# Shaping a minibinder against a radical SAM protein

The target, a radical SAM protein from the TACK group, or possibly one domain of it: MSALVFGPVRSRRLGVSLGVNNVPYKTCTYNCVYCQLGITTNLIVARRYFYNCREVVSEVTEFLERFGGYVDYVTLVPDGEPTLNACIGRVIDGVKRGAGVRVAVLTNASLLWLDDVRSDLMEADYISIKLDAVDERVWRAVNRPHQALRLGDVLSGILEFSKRFRGCLFLRQC

The starting minibinder, 79 residues long: MEELEKVFREIMEEYFDPDIYKDLKGEGDKNAEMARELIQLFLISQLEDYIERKGIKLPDYSEEEKREAAKKVVKELSQ

Predicted complex (target, then binder):
Amino acid sequence: MSALVFGPVRSRRLGVSLGVNNVPYKTCTYNCVYCQLGITTNLIVARRYFYNCREVVSEVTEFLERFGGYVDYVTLVPDGEPTLNACIGRVIDGVKRGAGVRVAVLTNASLLWLDDVRSDLMEADYISIKLDAVDERVWRAVNRPHQALRLGDVLSGILEFSKRFRGCLFLRQC
Amino acid sequence: MEELEKVFREIMEEYFDPDIYKDLKGEGDKNAEMARELIQLFLISQLEDYIERKGIKLPDYSEEEKREAAKKVVKELSQ
Repeated sequence: MSALVFGPVRSRRLGVSLGVNNVPYKTCTYNCVYCQLGITTNLIVARRYFYNCREVVSEVTEFLERFGGYVDYVTLVPDGEPTLNACIGRVIDGVKRGAGVRVAVLTNASLLWLDDVRSDLMEADYISIKLDAVDERVWRAVNRPHQALRLGDVLSGILEFSKRFRGCLFLRQC
Repeated sequence: MEELEKVFREIMEEYFDPDIYKDLKGEGDKNAEMARELIQLFLISQLEDYIERKGIKLPDYSEEEKREAAKKVVKELSQ
């Protein structure tokens, strides 16, 4: 079971971090011009169950058992947008409860306007939120969002989440 | 209060490219208004970590004083 879990690697902000791919490759809500993965091949906004939620959790816990070393965070940092996986809340909770390790999520935050996405992410210990643009033209030129997204909704969702989130929140411009 | 404002300006420089500042200007622009508020909250959240990392000594400020300083700095930079 190889593609779902990778690392650990050392990160300046997260220490020793074990990476998790919780969505299929190039599955995202944005098609950012700077993305090192290239063009988003599955540009969507509808949340789906991409993998068995229990299998993702068990892959993480089994890896940590075999690794045997200390890990600061398990980080949801797929080659895509992690909040597109409808299981993300259960994965966060399952990892925290099953492995006793803090969970981080790196997200473009484009779905935080959805109540269930905000609820799912409240369980994380660390959230990195991308904010490349606050102007509509720049947003469309740089992030190239799915046509169903509205910048006002995206910003409103980030603001609402930021006011309530009790873990570590980081604002990132790429 | 000037010391706090200086620190918030330094945090802005560390975390944001100056290109974002022009997009924060819009009076009456709801997106710009929300982004300004978000950045103000971020500045406050990063304050303690930043001053510890840089060895800066500041007085204890109230939450209202922090909000006022963050608001002022974001407004200045979005001129």

The target's site is largely hydrophobic. It includes a helical face running from L151 to K163, a strand formed by L169, F170 and L171, and loops carrying R12, R13, L131 to V134, and Q173. The binder meets it mainly with helix 3, along with helices 1 and 2 and the loop between them.

All structures and effects described here are model predictions, untested by experiment. Each trial modifies the current lead, initially the starting design, and is compared with it.

## The target's strand and helical face

Trial 1 combines Y15M in helix 1 with E37A in helix 3, and predicted affinity falls sharply. In the lead, Y15 rests against the target's F170, while E37 lies on L159 and forms a salt bridge with K163. Alanine cannot keep that bridge, but the variant has no reliable binding mode, so the share of each substitution is unknown.

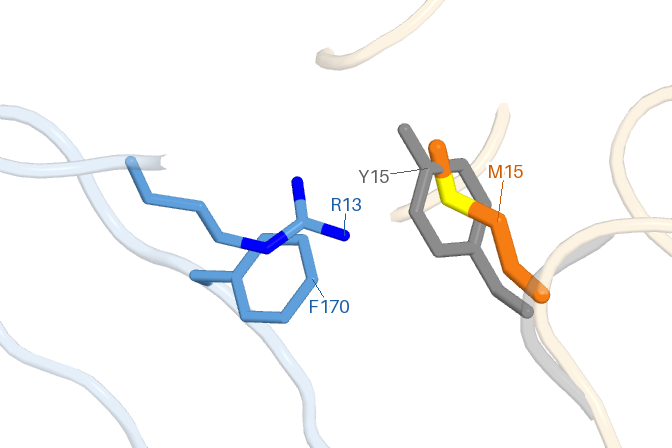
Y15M near target R13 and F170, with the variant laid onto the earlier pose (old side chain gray, new one orange, target residues blue). Throughout, dashed lines are the polar contacts of just the one model drawn; only those that persist from model to model count as bonds in the text.

Trial 2, F16V with L38V, is computed to be strongly unfavorable. The binder's loop residue F16 normally touches the target's L171, and L38 in helix 3 nestles among I158, L159 and L171. The variant cannot be placed confidently; the shorter valines may leave this hydrophobic surface poorly covered.

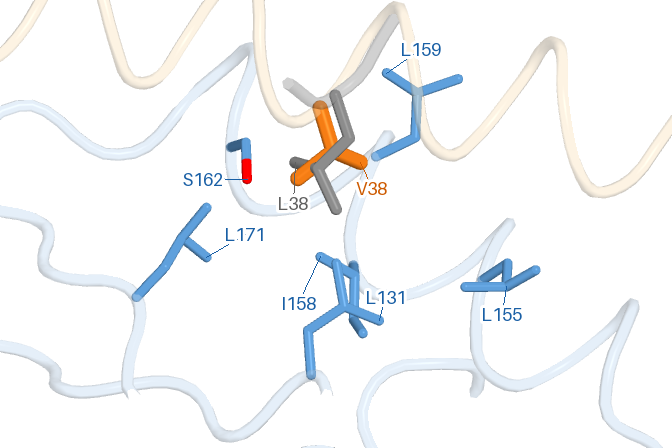
L38V amid target I158, L159 and L171.

In trial 3, E37D and I39L together give a large decrease in predicted affinity. Aspartate keeps the charge of E37 but has less reach toward the target's K163, while I39, also in helix 3, has no steady contact to lose. With no dependable pose, the cause stays uncertain.

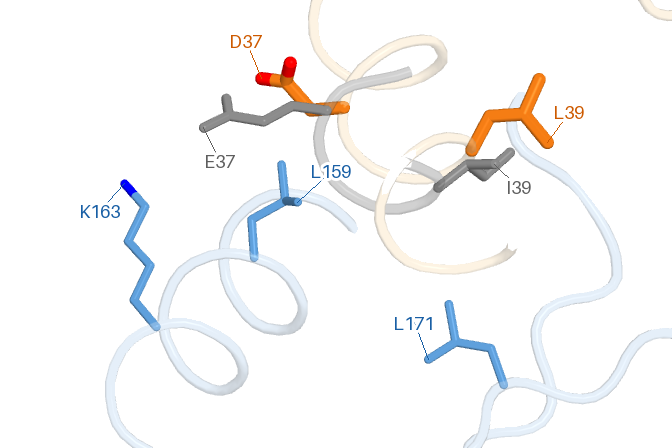
E37D and I39L with target L159, K163 and L171.

Trial 4 introduces Y15N alone, and predicted affinity increases. Asparagine still touches the target's F170, so that contact does not require an aromatic ring. Elsewhere, the binder's D23 loses contact with V134. These changes do not explain the gain. Y15N is carried into the current lead.

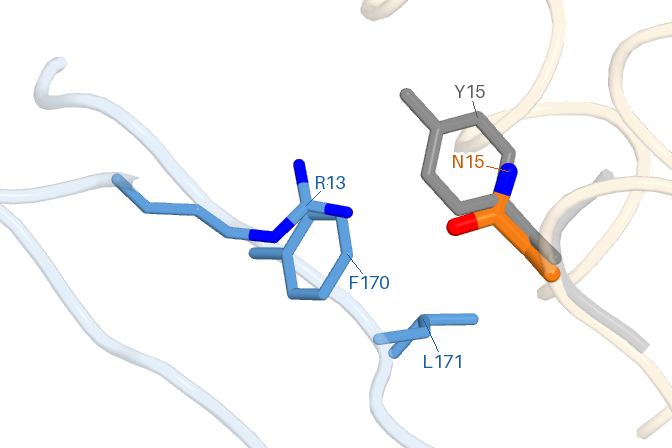
Y15N beside target R13, F170 and L171.

With E37S and F42M, trial 5 is predicted to bind more weakly. Serine stays against the target's L159 but gives up the K163 salt bridge. F42 in helix 3 spans F170 and L171, whereas methionine keeps only L171. New contacts, from the binder's N15 and F16 to Q173 and from Q46 to F170, apparently do not compensate.

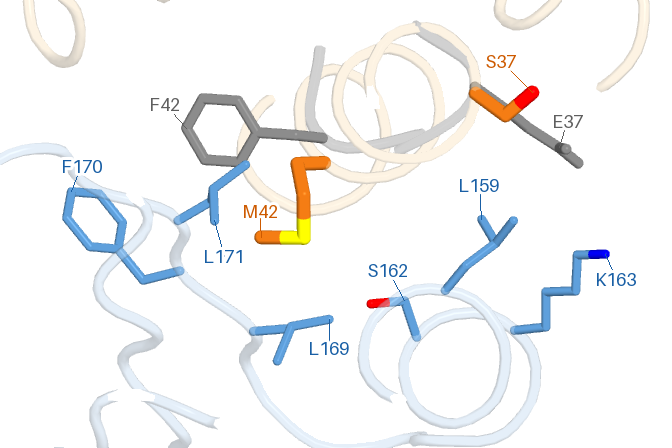
E37S and F42M facing target L159, K163, F170 and L171.

Trial 6 pairs I20V with F42I, and predicted affinity drops steeply. I20 in helix 2 lies against the target's V134, but valine only grazes Q173. Isoleucine at 42 trades F170 for L169 while keeping L171, and the binder's L38 loses L171. The smaller side chains plausibly loosen the packing in both regions.

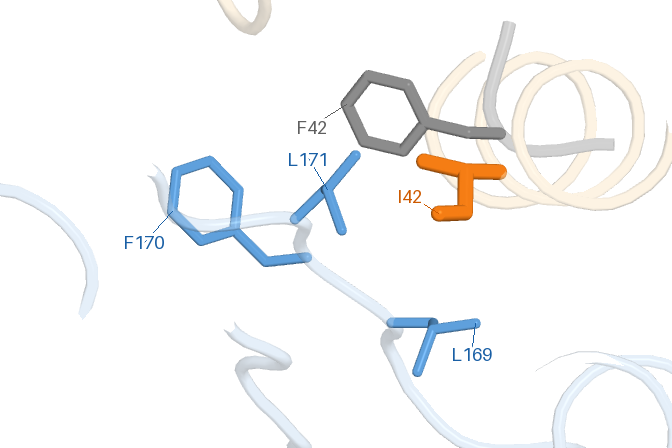
F42I against target L169, F170 and L171.

Trial 7 makes the single substitution F16Y, which is computed to be unfavorable. Packing against the target's L171 gives way to a hydrogen bond with its backbone. The binder's N15 also gains a hydrogen bond to R13, and L41 reaches K163. A hydroxyl must shed water to bond at an interface, so the new bond may be worth less than the nonpolar contact it replaces.

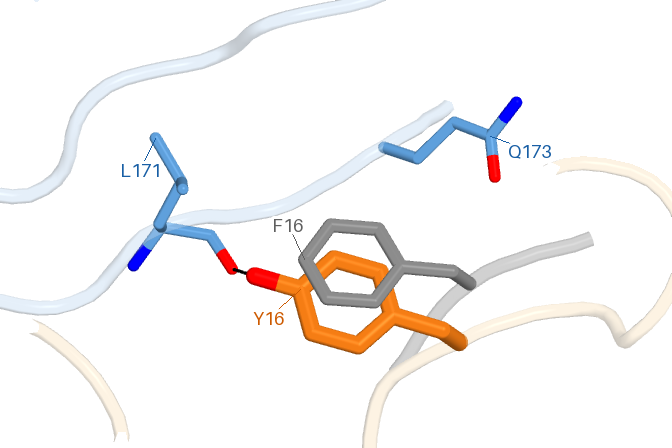
F16Y next to target L171 and Q173.

## The target's loops and the middle of binder helix 3

For trial 8, I20Y plus Q46W, predicted affinity decreases greatly. Tyrosine keeps the target's V134, adds D132 and Q173, and hydrogen-bonds to the L131 backbone. Q46 in helix 3 only brushes the strand, whereas tryptophan leans on F170 and L171. However, the binder's L38 loses L171 and D23 loses D135. The added bulk may disturb existing packing, so extra contacts need not mean a better fit.

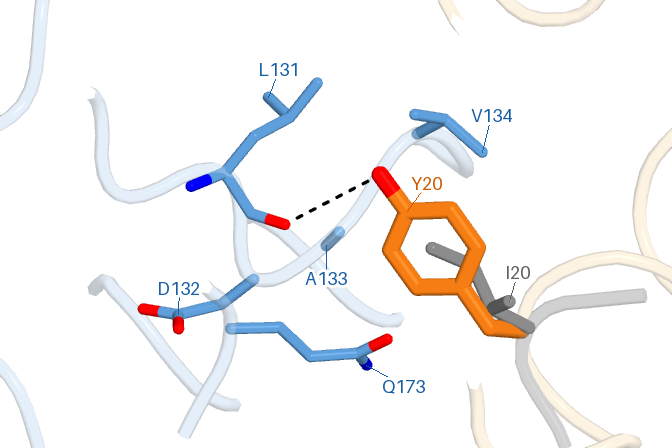
I20Y among target L131, D132, V134 and Q173.

Trial 9 brings in L38E and F42Y and is predicted to bind far more weakly. No trustworthy pose emerges. Glutamate would put a charge where leucine meets the target's I158, L159 and L171, and tyrosine would add a hydroxyl near F170 and L171. Burying either polar group could be costly.

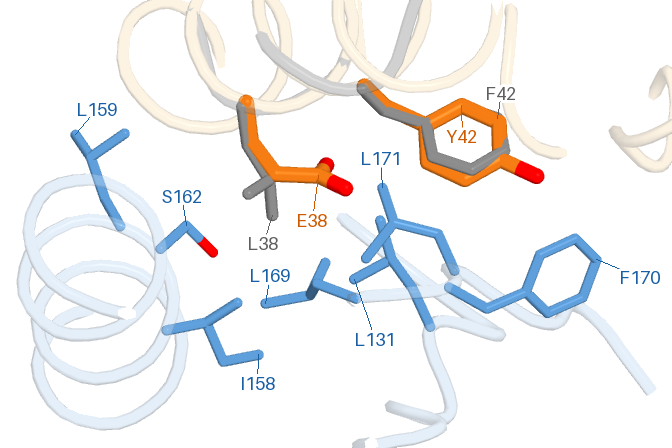
L38E and F42Y near target I158, L159, F170 and L171, with the variant laid onto the earlier pose.

In trial 10, E37L on its own makes predicted affinity fall sharply. The model finds no convincing placement. Leucine might seem suited to the target's L159, but it cannot pair with K163. This isolated change suggests that the glutamate's charge matters, in line with the earlier losses involving position 37.

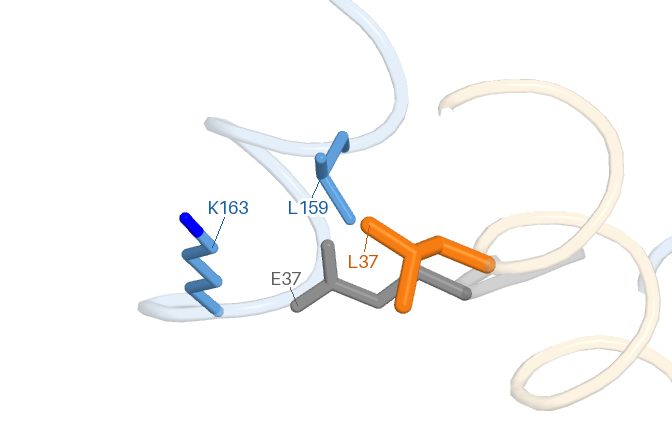
E37L beside target L159 and K163.

Trial 11 joins I20L to R53E, and predicted affinity rises. The main contact of position 20 moves from the target's V134 to Q173. R53 in helix 3 has no steady partner, but glutamate there forms a salt bridge with R12. The binder's I39 also settles against L131, and Q46 against F170. The new charge pair is an attractive explanation, though the two substitutions are not tested separately. Both enter the current lead.

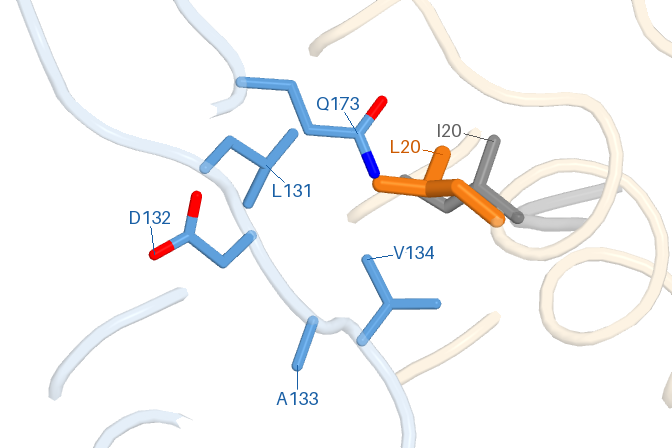
I20L with target A133, V134 and Q173.

In trial 12, A35V and L41F, both in helix 3, are computed to be unfavorable together. Valine extends alanine's contact with the target's V134 to L131 and L155. Phenylalanine lies on S162, where leucine only skims L159 and K163. The binder's L20 gains A133, but I39 loses L131 and D23 loses D135. One reading is that valine crowds a space better suited to alanine.

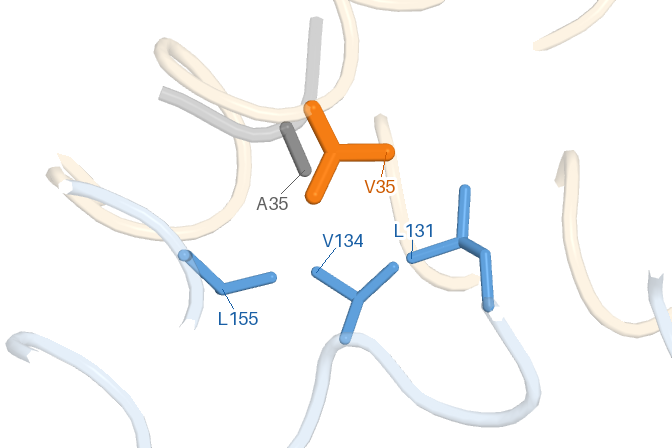
A35V between target L131, V134 and L155.

## The edges and center of the hydrophobic patch

Trial 13 installs N15W and N31F, and predicted affinity decreases markedly. In the lead, N15 lightly touches the target's strand and nearby loops, while N31 in helix 3 rests on L155. Large rings may not fit these edge positions, but the variant's pose is too uncertain to confirm that.

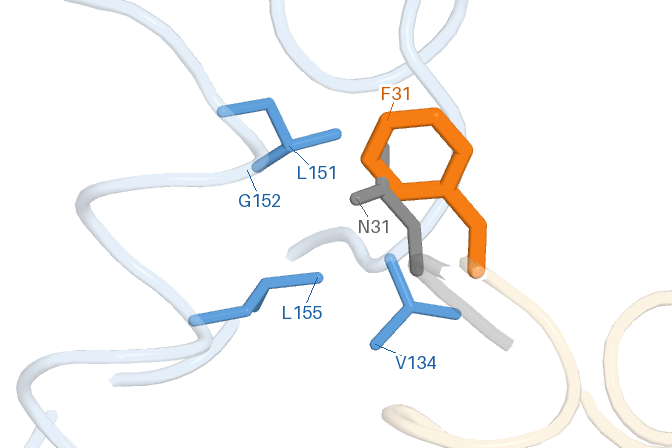
N31F near target L151, G152 and L155.

Trial 14, D17Q with I39F, is predicted to bind more tightly. Glutamine in the binder's loop preserves the backbone hydrogen bond to the target's Q173 and now also packs against that residue. Phenylalanine keeps the L131 contact, and the binder's L20 gains A133. Both larger side chains may fill available space while preserving existing interactions. The pair is adopted into the current lead.

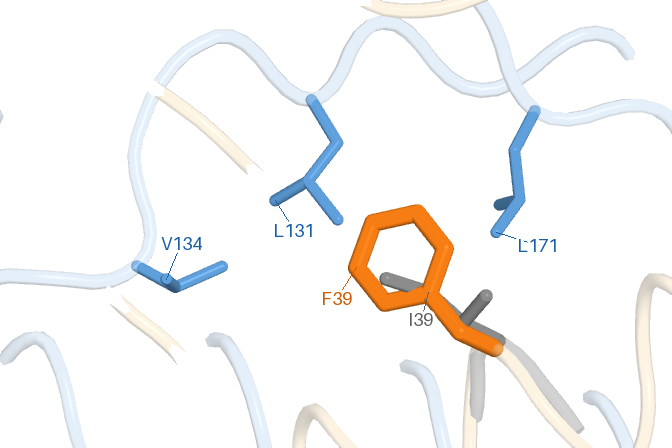
I39F alongside target L131, V134 and L171.

With F16H and L38Y in trial 15, predicted affinity falls a long way. Histidine leaves the target's L171 and barely reaches Q173. Tyrosine keeps I158 and L171 but exchanges L159 for L131 and L155. The binder shifts, making some new contacts while Q17 loses its hold on Q173 and L20 loses A133. Tyrosine may be too large for the central position, although histidine could contribute too.

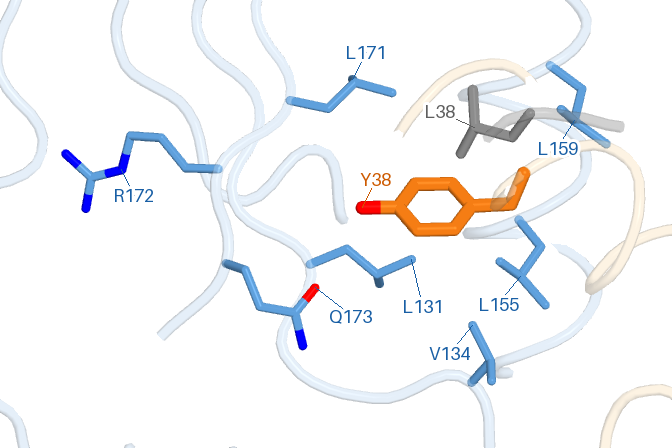
L38Y among target L131, L155, L159 and L171.

Trial 16 tests N31Q and E53D, leaving predicted affinity essentially unchanged. Glutamine touches the target's G152 instead of L155, and the shorter aspartate loses the R12 salt bridge. Either that bridge contributes little or the change at 31 offsets its loss, which cautions against crediting it alone for the gain in trial 11. The current lead stays.

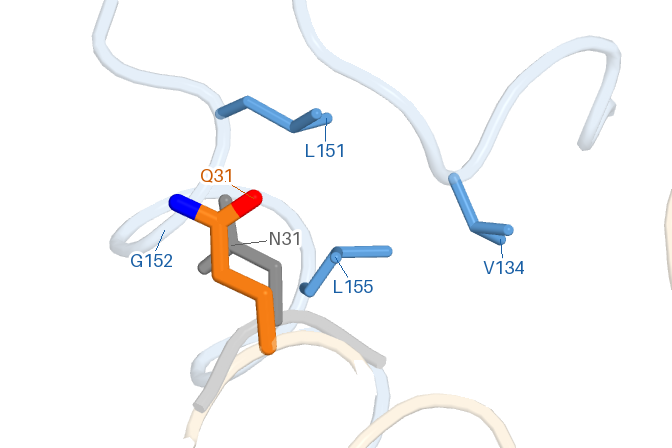
N31Q by target G152 and L155.

Trial 17 combines E37D with F39M, and predicted affinity decreases. Aspartate still meets the target's L159 but no longer bridges to K163, suggesting that length matters as well as charge. Methionine makes only glancing contact with L131 and L171, and the binder's L20 loses A133. Either substitution could account for the decline.

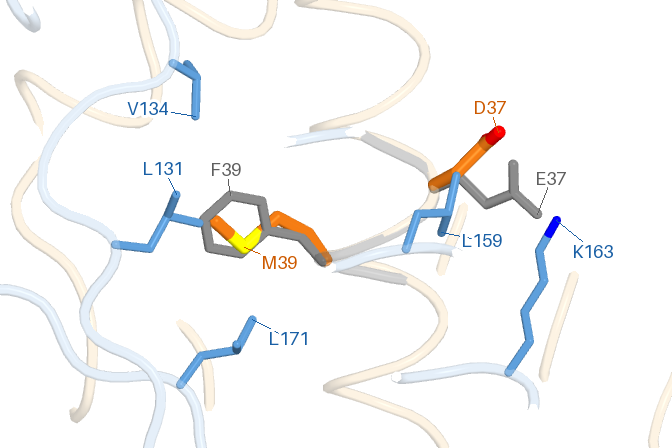
E37D and F39M with target L131, L159, K163 and L171.

## The whole interface

The best design overall comes from trial 14 and carries Y15N, D17Q, I20L, I39F and R53E. Its modelled interface is confident, and it is predicted to bind far more tightly than the starting design.

Its sequence: MEELEKVFREIMEENFQPDLYKDLKGEGDKNAEMARELFQLFLISQLEDYIEEKGIKLPDYSEEEKREAAKKVVKELSQ

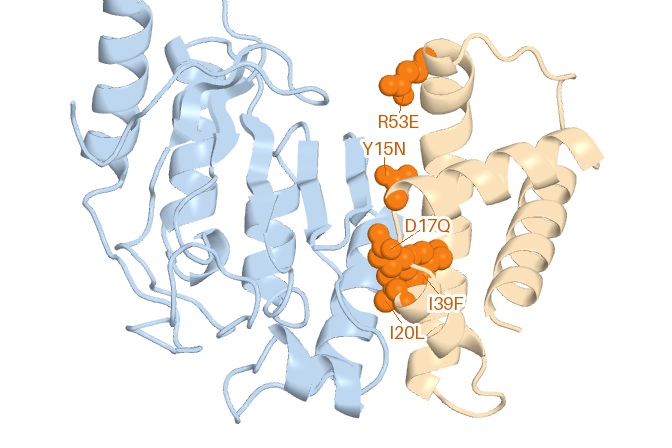
The final complex, with the target pale blue, the binder pale orange and the side chains that differ from the start as orange spheres.

The predictions favor a closely fitted hydrophobic center. Binder L38 sits among the target's I158, L159 and L171, F42 covers F170 and L171, and F16 adds nonpolar contact with L171. Every variant that changes one of these fares worse, though only F16Y is tested alone. M34, never varied, lies along the target's helix. On the loop side, the favored combination is a small A35 against V134, an aromatic F39 against L131, and L20 and Q17 at Q173.

At the rim, the predictions favor glutamate at binder position 37, with the charge and reach to meet the target's K163, and asparagine over tyrosine at 15. Glutamate at 53 can pair with R12, but its benefit is less certain. They argue against shrinking the central side chains, putting polar groups in their place, or adding bulk that gains contacts at the expense of existing ones.